# A nanobody on the two-helix face of a Flavobacteriales monooxygenase

The target was an antibiotic biosynthesis monooxygenase from Flavobacteriales, possibly one domain of it; the binder was a nanobody. Every structure here is a computed model, and every binding effect was judged in silico from how a model rated the interface, not measured.

Target sequence: MKTRFNMGILRIVRMEFEEQSVASFDVLFQEIHERIQAFDGCERVMVLTSTSQANQRTTMSWWKDEASLNAYRKSEFFGAVWPRTKALFSKDPIAWSMDWSSEIVRPI

Starting nanobody: QVQLVESGGGLVQAGGSLRLSCAASGFTSRFLVAAWYRQAPGKEREWVAAISGTSDYTKYADSVKGRFTISRDNAKNTVYLQMNSLKPEDTAVYYCYVLYDKVYWGQGTQVTVSA

Here is the predicted structure of the unmutated complex.
């Protein structure tokens, strides 16, 4: 039995912002980004901007396992920040998690 | 009970400087992010600058980069906008914006820059 050795969790959160709030979120997220990346079991965090919808942001975070992701989501930091960032959204965010396996990317 | 009090607006000649203040009272925590917006007559409100609540991360609209500086004093729960090299096109009502438990807006302070 081998497959669990190569699996981690990818968490995706897509957010839509009030037009007047997206720049404020970008500033706030620079601090949030560092804090998420410092959590035990967090391997990588990215923020992505839609090429067609300027008020949309997507975060991708890679976690060692579901337990690590859940520990972050139950943390005092998450609880102190997440409810307040909802005030910046124009719509409820959409979020999901996926198992993933490694892929070898051929050098060019 | 909760209040944002803006001050520092006024009339100034082009090339001059003003310092806006936004003092927050009645809040039980620090803000997560604060910003300044402005609205000129007949135009939509536009973002000017933002600052994070606990770090020195800032961002500026291109039209004000190099001339305006946002800052904060967390002990006084106050956000500042230092405006240098003012131009007539900076004329607007300036609004304080802060995120606490929700977004709060100030009442606005008029800045008028004469030629």
């Amino acid at each position: 039995m081998k497959t669990r050795f190569n699996m981690g969790i990818l968490r995706i959160v897509r957010m839509e912002f009030e037009e007047q709030s997206v720049a404020s979120f970008d500033v706030l997220f620079q601090e949030i980004h560092e804090r998420i990346q410092a959590f035990d079991g967090c391997e990588r965090v990215m923020v992505l901007t839609s090429t067609s919808q300027a008020n949309q942001r997507t975060t991708m975070s890679w976690w060692k396992d579901e337990a690590s992701l859940n520990a972050y989501r139950k943390s005092e930091f998450f609880g102190a920040v997440w409810p307040r960032t909802k005030a910046l959204f124009s719509k409820d965010p959409i979020a999901w998690s996926m198992d993933w396996s490694s892929e070898i990317v051929r050098p060019i | 009970q909760v209040q944002l009090v803006e001050s520092g607006g006024g009339l100034v000649q082009a090339g001059g400087s003003l310092r806006l203040s936004c003092a927050a009272s009645g809040f039980t925590s620090r803000f997560l992010v604060a910003a300044w917006y402005r609205q000129a007559p007949g135009k939509e409100r536009e973002w000017v600058a933002a600052i994070s609540g606990t770090s020195d991360y800032t961002k500026y609209a291109d039209s004000v980069k190099g001339r305006f500086t946002i800052s904060r004093d967390n002990a006084k729960n106050t956000v500042y906008l230092q405006m240098n090299s003012l131009k007539p096109e900076d004329t607007a009502v300036y609004y304080c914006y802060v995120l606490y438990d929700k977004v709060y807006w100030g009442q606005g302070t008029q800045v008028t820059v004469s030629a």

The site posed a mixed chemical problem. One target helix showed acids (Asp26, Glu31, Glu34) beside apolar Val27 and Leu28, with Ser21 and Ser24 near its start. A second helix offered Arg84 next to Ala87 and Leu88. A binder had to cover the greasy patches while satisfying charges and hydroxyls around them. The starting nanobody did so with all three CDRs and a few framework residues.

## CDR2 along the acidic helix

The first candidate combined Ser52Ala and Tyr57Arg in CDR2 with Tyr100Glu in CDR3. Ser52 had brushed the target's Val27 and Glu31. Tyr57 had packed on Gln30, Glu31 and Glu34 and hydrogen-bonded to Glu34, while Tyr100 had made a backbone hydrogen bond to Arg84. The candidate fell far behind in the prediction, and the parent sequence stayed. The model could not place it confidently, so its new contacts are unknown. Arginine opposite acids looks favorable on charge alone; perhaps that did not repay the loss of tyrosine's aromatic surface.

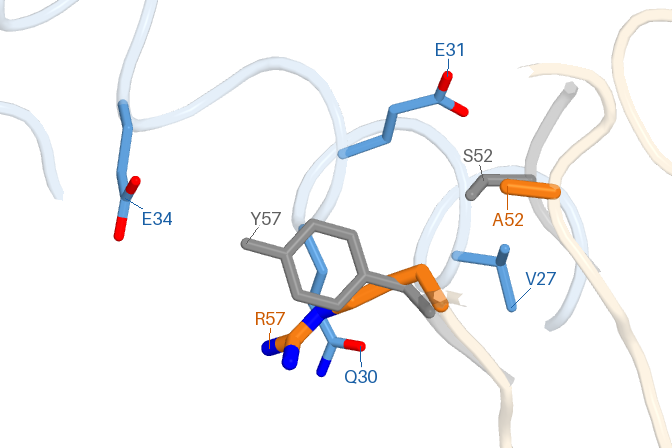
Tyr57Arg and Ser52Ala near the target's Val27, Gln30, Glu31 and Glu34, with old side chains gray, new ones orange and target residues blue. Each close-up shows one of several predicted models, with close polar atoms joined by dashes; the text follows the consensus of the predictions, so the two can differ.

The second candidate carried Tyr57Leu, Thr58Val and Tyr97Phe. Tyr57 held the contacts just described, Thr58 grazed the target's Val27, and Tyr97 in CDR3 packed on Ser21 and Ser24 and hydrogen-bonded to Ser21. Predicted binding was weaker, and the parent sequence was kept. Leu57 reached Val27 and Gln30 but not the glutamates, Val58 made no lasting contact, and Phe97 packed on Ser24 and Leu88. Binder Tyr37 gained a hydrogen bond to Ser24. The likely cost was the loss of two tyrosine hydroxyls beside polar target groups.

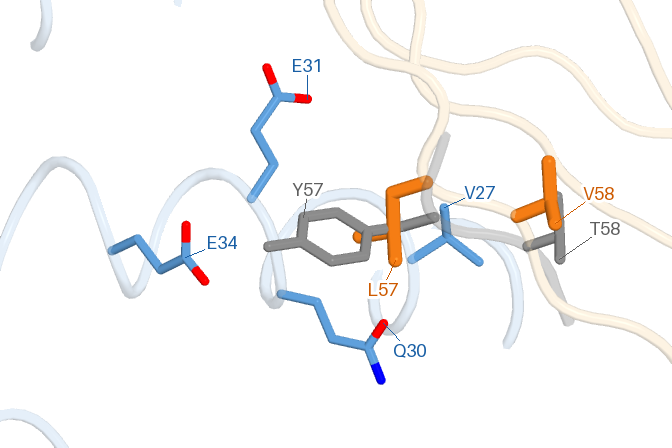
Tyr57Leu and Thr58Val near the target's Val27, Gln30, Glu31 and Glu34.

## CDR3 against the second helix

Ser52Ala returned alongside two CDR3 swaps, Leu99Ala and Asp101Asn. Leu99 had packed on the target's Arg84 and Leu88, and Asp101 had lightly touched Arg84. Together the swaps were expected to hurt binding badly, so the parent sequence stood. No reliable pose emerged. Alanine's smaller apolar surface may have left the second helix poorly covered, though the three swaps cannot be separated.

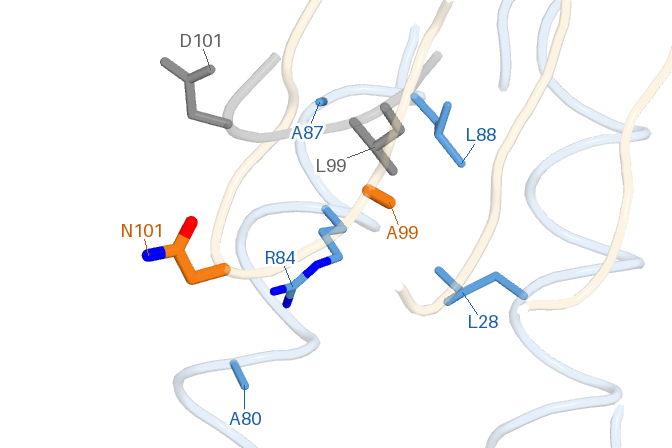
Leu99Ala and Asp101Asn near the target's Leu28, Ala80, Arg84, Ala87 and Leu88.

Another candidate paired Gly53Pro and Thr54Ser in CDR2 with Leu99Trp in CDR3. Gly53 had no steady contact, Thr54 hydrogen-bonded to the target's Glu31, and Leu99 sat on Arg84 and Leu88. This candidate came out ahead in the prediction, and all three swaps were carried into a new parent sequence. Pro53 now packed on Leu28 and Glu31. Ser54 kept its side-chain bond to Glu31 and added a backbone one. Trp99 covered Ser24, Leu28, Arg84, Thr85 and Leu88, and its side chain hydrogen-bonded to Arg84's backbone. Tyr97 also gained a bond to Ser24, while Leu32, Val33 and Ala50 each lost an apolar contact. Tryptophan's larger aromatic surface probably contributed, but no swap was tested alone.

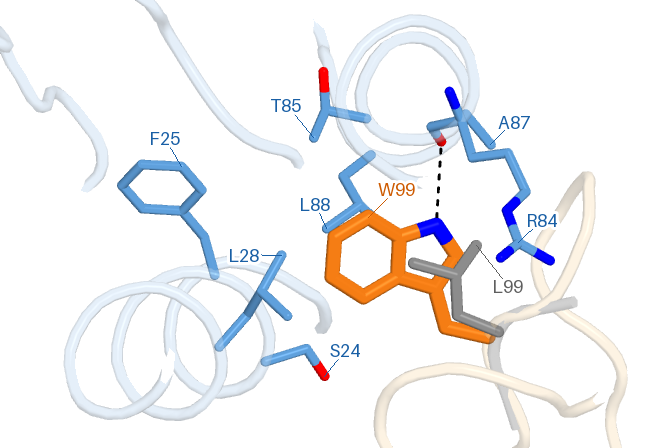
Leu99Trp near the target's Ser24, Phe25, Leu28, Arg84, Thr85, Ala87 and Leu88.

The same three positions changed again, to Pro53Asp, Ser54Asn and Trp99Gln. At stake were proline's packing on the target's Leu28 and Glu31, serine's paired bonds to Glu31, and the broad tryptophan contact. Predicted binding was much weaker, and the parent sequence was retained. The complex was not modelled with confidence. One plausible factor was an aspartate placed beside Glu31, like charge against like.

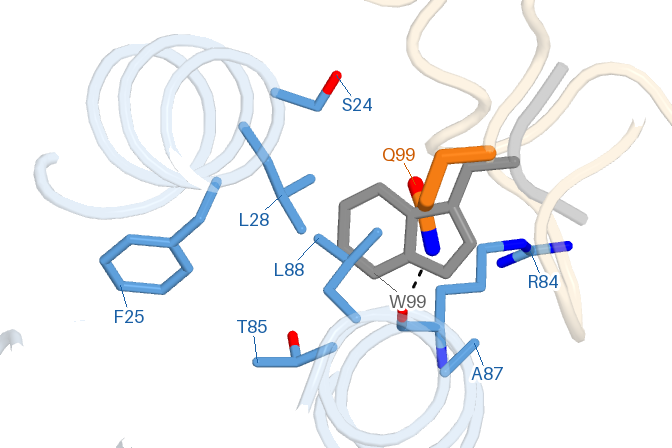
Trp99Gln near the target's Ser24, Phe25, Leu28, Arg84, Thr85, Ala87 and Leu88.

## CDR1 and the CDR2 turn

A candidate spanning all three loops held Arg30Asn, Tyr57Arg and Asp101Tyr. In this parent, Arg30 only skimmed the target's Arg84, Tyr57 packed on Gln30, and Asp101 lightly met Arg84 and Ala87. The set was predicted to destabilize the complex strongly, leaving the parent sequence in place. Its binding pose remained unresolved. Replacing Asp101 removed a negative charge near Arg84, which may have mattered, but the other two swaps are equally open to blame.

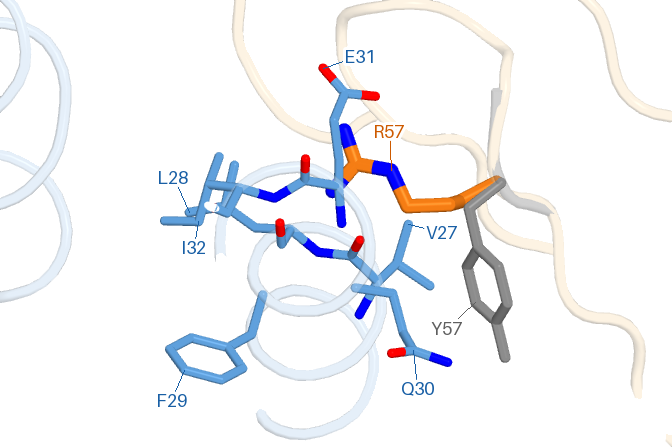
Tyr57Arg laid onto the earlier design's pose, near the target's Val27, Leu28, Phe29, Gln30, Glu31 and Ile32.

Arg30Pro, Pro53Gly and Ser55Gly came next. Arg30 and Ser55 had made only light contact, with the target's Arg84 and Glu31 respectively, whereas Pro53 packed on Leu28 and Glu31. The prediction was essentially level, and the parent sequence did not change. Pro30 made a backbone hydrogen bond to Arg84, and binder Leu32 packed on Leu28. Gly53 and Gly55 merely grazed Glu31. The CDR1 gains may have offset the apolar surface lost with Pro53.

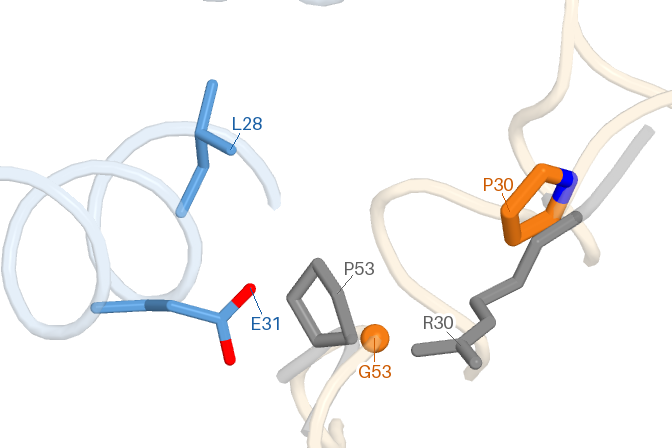
Pro53Gly and Arg30Pro near the target's Leu28 and Glu31.

Ser55Gly then appeared with Ser54His and Asp101Asn. Ser54 supplied both bonds to the target's Glu31, Ser55 hovered near that glutamate, and Asp101 skimmed Arg84 and Ala87. This candidate finished far behind in the prediction; the parent sequence remained. No trustworthy contacts could be read from its model. Since Ser55Gly had just been part of a level result, suspicion shifts toward the others, perhaps including histidine's bulk in place of a small hydroxyl side chain.

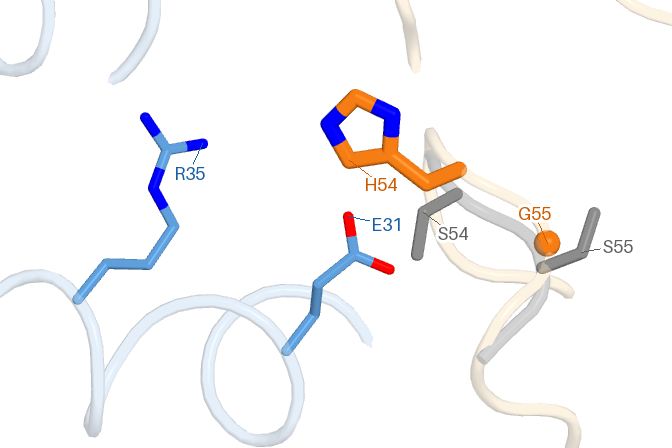
Ser54His and Ser55Gly laid onto the earlier design's pose, near the target's Glu31 and Arg35.

## Tyr97 beside the serines

Ile51Leu and Ser55Tyr in CDR2 were joined by Tyr97Pro in CDR3. Ile51 touched the target's Val27 lightly, as Ser55 did Glu31. Tyr97 did more, hydrogen-bonding to Ser21 and Ser24 and packing on Ser24. The combination was expected to hurt substantially, and the parent sequence was kept. The model left the binder's position uncertain. Proline offers neither a hydroxyl nor an aromatic ring, a likely loss beside those serines.

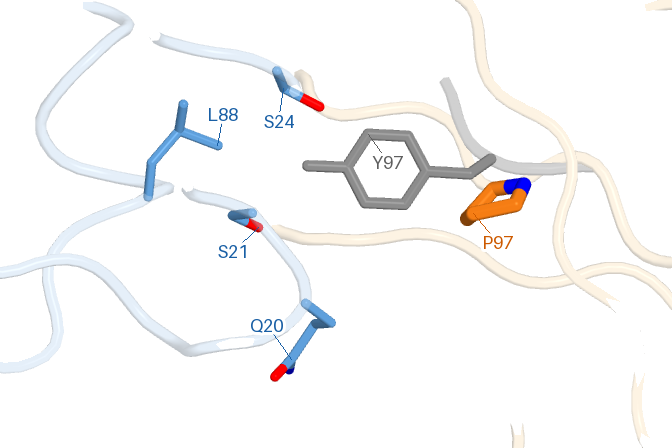
Tyr97Pro laid onto the earlier design's pose, near the target's Gln20, Ser21, Ser24 and Leu88.

Position 97 changed again in a candidate with Ser52Met, Asp56Glu and Tyr97Gly. Ser52 now hydrogen-bonded to and packed on the target's Glu31, Asp56 lightly touched the same residue, and Tyr97 held its serine contacts. Predicted binding dropped sharply, so the parent sequence stood. Again there was no dependable pose. Glycine removed the whole tyrosine side chain, a probable contributor, though methionine also gave up serine's hydroxyl near Glu31.

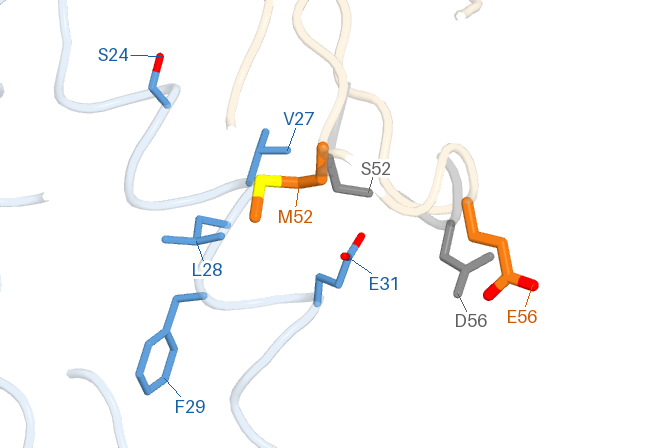
Ser52Met and Asp56Glu laid onto the earlier design's pose, near the target's Ser24, Val27, Leu28, Phe29 and Glu31.

## Trp99 and its neighbors

Pro53Tyr, Trp99Ala and Tyr100Gln were tried together. Pro53 packed on the target's Leu28 and Glu31, Trp99 spanned both helices, and Tyr100 just met Arg84. The candidate was predicted to bind far more weakly, and the parent sequence held. Its contacts could not be assigned. As in the earlier candidate with alanine at 99, little apolar surface remained there, which fits the result without proving the cause.

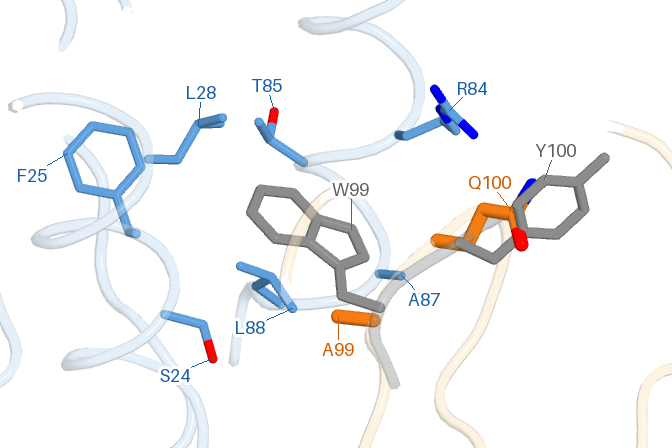
Trp99Ala and Tyr100Gln laid onto the earlier design's pose, near the target's Ser24, Phe25, Leu28, Arg84, Thr85, Ala87 and Leu88.

Arg30Pro and Pro53Gly returned, this time with Trp99Leu. The old residues were an arginine near the target's Arg84, a proline on Leu28 and Glu31, and the tryptophan with its wide contact and bond to Arg84's backbone. The outcome was a near tie, and the parent sequence stayed. Leu99 packed only on Leu88, Gly53 grazed Glu31, and Tyr97 lost its bond to Ser24. In exchange, Pro30 bonded to Arg84 through its backbone, Leu32 packed on Leu28 and Val81, and Val33 packed on Val27. These apolar gains in CDR1 may have compensated for the smaller residue at 99.

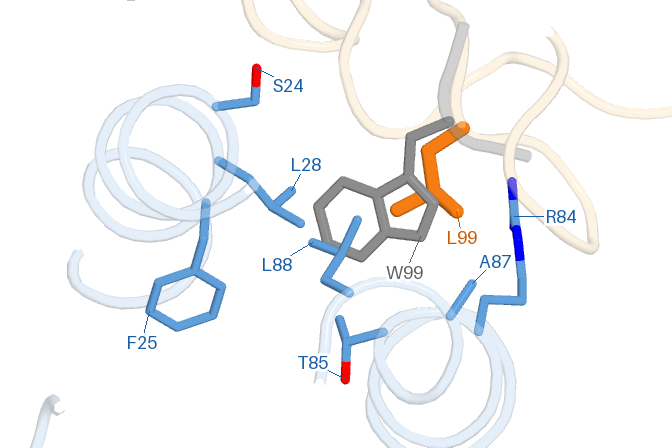
Trp99Leu near the target's Ser24, Phe25, Leu28, Arg84, Thr85, Ala87 and Leu88.

Ser54Asp, Trp99Tyr and Asp101Asn made up another candidate. They replaced the serine bonded to the target's Glu31, the broad tryptophan contact, and an aspartate near Arg84 and Ala87. The complex was predicted to be strongly destabilized, and the parent sequence was unchanged. No confident arrangement was found. Aspartate at 54 would put negative charge near Glu31, a reasonable but unisolated explanation.

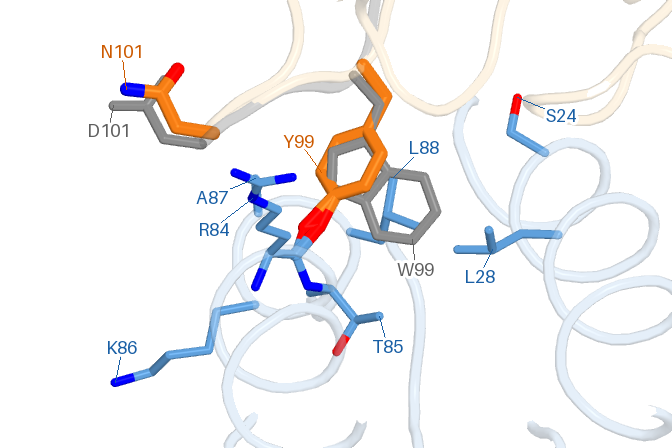
Trp99Tyr and Asp101Asn near the target's Ser24, Leu28, Arg84, Thr85, Lys86, Ala87 and Leu88.

## CDR1 beside Arg84

Two prolines, Arg30Pro and Phe31Pro, were combined with Tyr100Ser. Arg30 and Tyr100 had only light contact with the target's Arg84, and Phe31 had none that lasted. The candidate was expected to help, and its three swaps joined the parent sequence. Pro30 made a backbone hydrogen bond to Arg84, Ser29 packed on that residue, Ser100 still skimmed it, and Pro31 stayed clear of the target. Removing Arg30's positive charge near Arg84 may have helped, yet Arg30Pro had twice featured in level results, so the gain cannot be assigned to it.

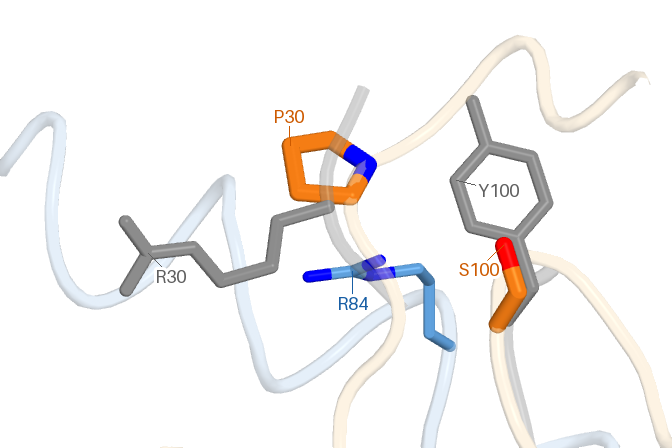
Arg30Pro and Tyr100Ser near the target's Arg84.

Leu32Ile, Tyr57Leu and Asp101Glu followed. Leu32 packed on the target's Arg84, Tyr57 on Gln30 and Glu31, and Asp101 lightly touched Arg84 and Ala87. The candidate came out behind in the prediction, and the parent sequence stayed. Ile32 added Leu28, Leu57 added Val27, and Glu101 matched aspartate's light touch. Elsewhere, binder Lys59 exchanged its salt bridge with Asp26 for a hydrogen bond to Gln30, Pro53 lost Glu31, Trp99 lost Ser24, and binder Glu44 came near Glu19. The lost salt bridge and new like-charge pair offer a plausible explanation.

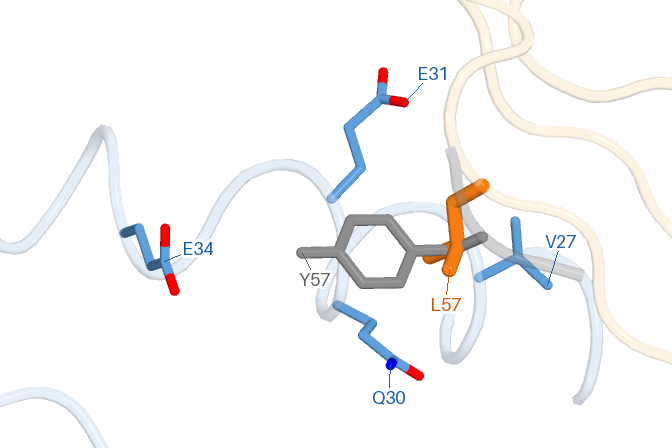
Tyr57Leu near the target's Val27, Gln30, Glu31 and Glu34.

## Val33 at the center

Val33Asn was tested with Asp56Asn and Asp101Tyr. Val33 packed on the target's Ser24 and Leu28, while Asp56 grazed Glu31 and Asp101 skimmed Arg84 and Ala87. Predicted binding was far weaker, and the parent sequence was retained. The binder was modelled in a different place: Asn33 hydrogen-bonded to Thr49 and packed on Thr49 and Ala54, Asn56 packed on the target's Ser52, and Tyr101 scarcely met Val47. Exchanging apolar valine for polar asparagine may have weakened its hold on the original site.

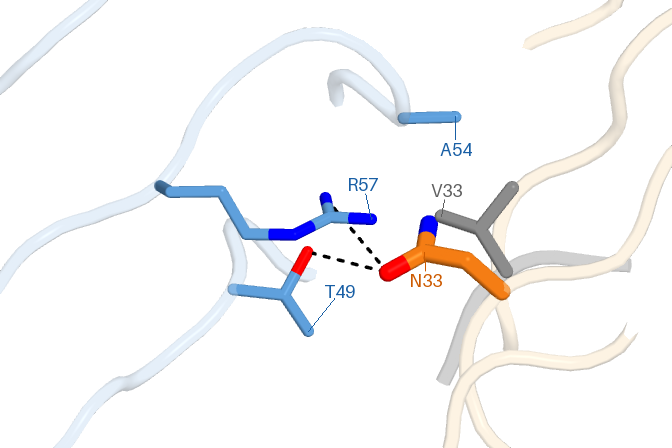
Val33Asn, with the old binder laid onto the new pose, near the target's Thr49, Ala54 and Arg57.

## Positions 57 and 97 together

Pro30Thr, Tyr57Leu and Tyr97Leu touched CDR1, CDR2 and CDR3. Pro30 contributed its backbone bond to the target's Arg84, Tyr57 packed on Gln30 and Glu31, and Tyr97 bonded to Ser21 and Ser24. The set was expected to hurt, and the parent sequence did not move. Thr30 kept the backbone bond and Leu57 the same packing, but Leu97 only brushed Gln20 and Ser24. Lys59 again traded its salt bridge for a bond to Gln30, Pro53 lost Glu31, and Glu44 neared Glu19. Losing tyrosine's polar hydroxyl at 97 probably contributed.

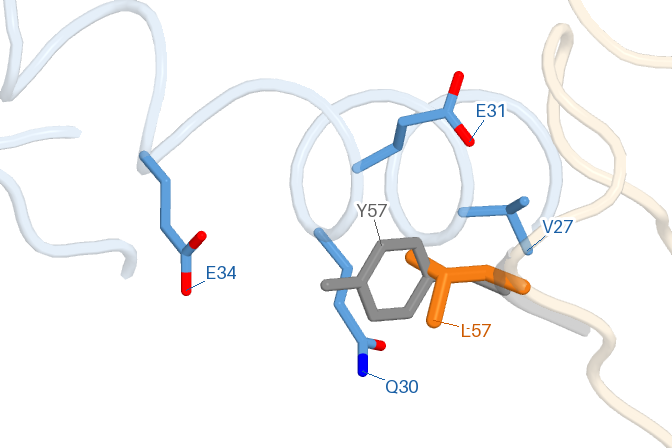
Tyr57Leu near the target's Val27, Gln30, Glu31 and Glu34.

Ser29Asp, Tyr57Ile and Tyr97Phe formed a related candidate. Ser29 packed on the target's Arg84; the two tyrosines held the contacts just described. It was predicted to perform about as well as the parent sequence, which was kept. Asp29 still packed on Arg84, Ile57 added Val27, and Phe97 kept its packing on Ser24 but lost both hydrogen bonds. Binder Arg45 gained Gln20, while Pro53 lost Glu31 and two like-charge approaches appeared, Glu44 to Glu19 and Asp56 to Glu31. Asp29's charge opposite Arg84 may have helped balance the losses.

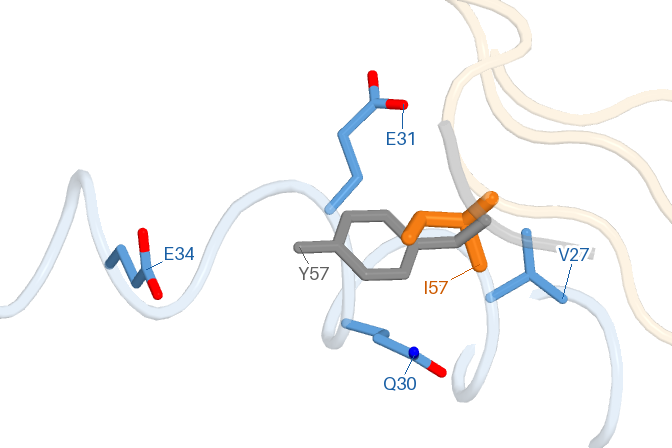
Tyr57Ile near the target's Val27, Gln30, Glu31 and Glu34.

Ala50Leu, Tyr57Asn and Tyr97Thr were combined in one more candidate. Ala50 packed on the target's Val27, Tyr57 on Gln30 and Glu31, and Tyr97 served the two serines. The prediction put it far behind, and the parent sequence stood. Its pose was too uncertain to interpret. Asparagine and threonine offer less apolar surface than the tyrosines they replaced, a likely handicap, though Ala50Leu was not separated from them.

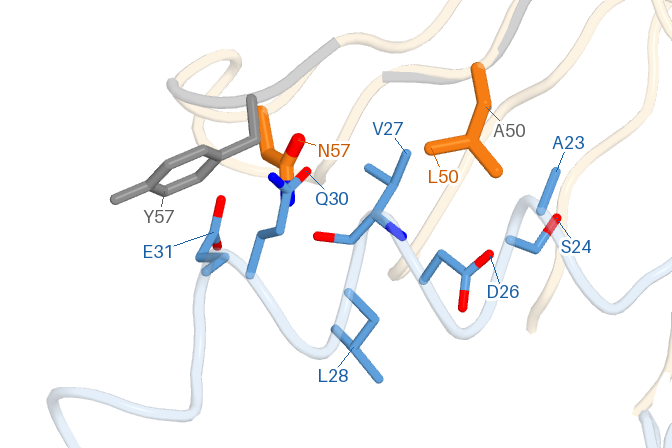
Tyr57Asn and Ala50Leu laid onto the earlier design's pose, near the target's Ala23, Ser24, Asp26, Val27, Leu28, Gln30 and Glu31.

## The resulting interface

The overall best was the candidate that brought in Arg30Pro, Phe31Pro and Tyr100Ser on top of Gly53Pro, Thr54Ser and Leu99Trp. Its predicted binding was far stronger than the starting nanobody's, with moderate confidence in the modelled interface.

Final nanobody: QVQLVESGGGLVQAGGSLRLSCAASGFTSPPLVAAWYRQAPGKEREWVAAISPSSDYTKYADSVKGRFTISRDNAKNTVYLQMNSLKPEDTAVYYCYVWSDKVYWGQGTQVTVSA

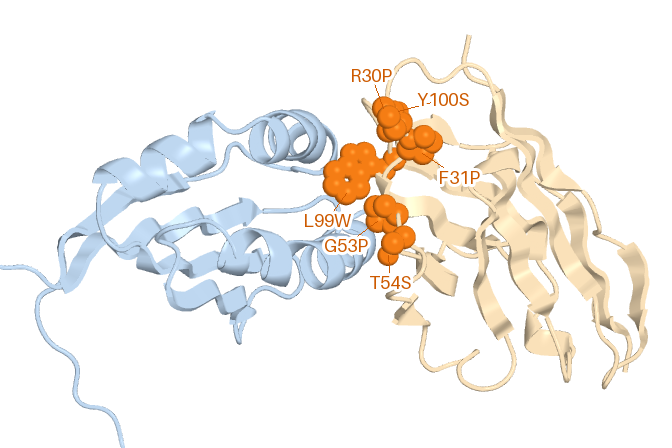
The whole final complex, with the target pale blue, the binder pale orange, and side chains that differ from the start shown as orange spheres.

## What this target wants from a binder

The predictions favored a large apolar side chain at binder position 99, facing the target's Leu28, Arg84 and Leu88. Tryptophan belonged to the best design, and leucine was tolerated in one combination; alanine, glutamine and tyrosine appeared only in candidates that fell far behind.

Near Glu31, they favored a small hydroxyl residue at 54, with serine at 52 also bonding there. Asparagine, histidine and aspartate at 54 all accompanied large losses. Proline at 53 added apolar contact, though glycine twice gave level results; aspartate there risked like-charge repulsion.

Tyrosine was the safest choice at 97, beside Ser21 and Ser24. Phenylalanine gave one weaker and one level result, leucine a weaker one, and proline, glycine and threonine large losses. At 57, tyrosine remained the best-supported choice: isoleucine was level once, leucine was behind twice, and arginine and asparagine came with large losses.

Valine at 33 suited the apolar center, and Lys59 was worth preserving for its salt bridge with Asp26. Near Arg84, proline at 30 was compatible with a backbone bond, and retaining Asp101 looked prudent, since asparagine and tyrosine there came only with large losses. Most of these swaps were tested in company, so they are best read as predicted preferences, with single-swap tests still needed to assign causes.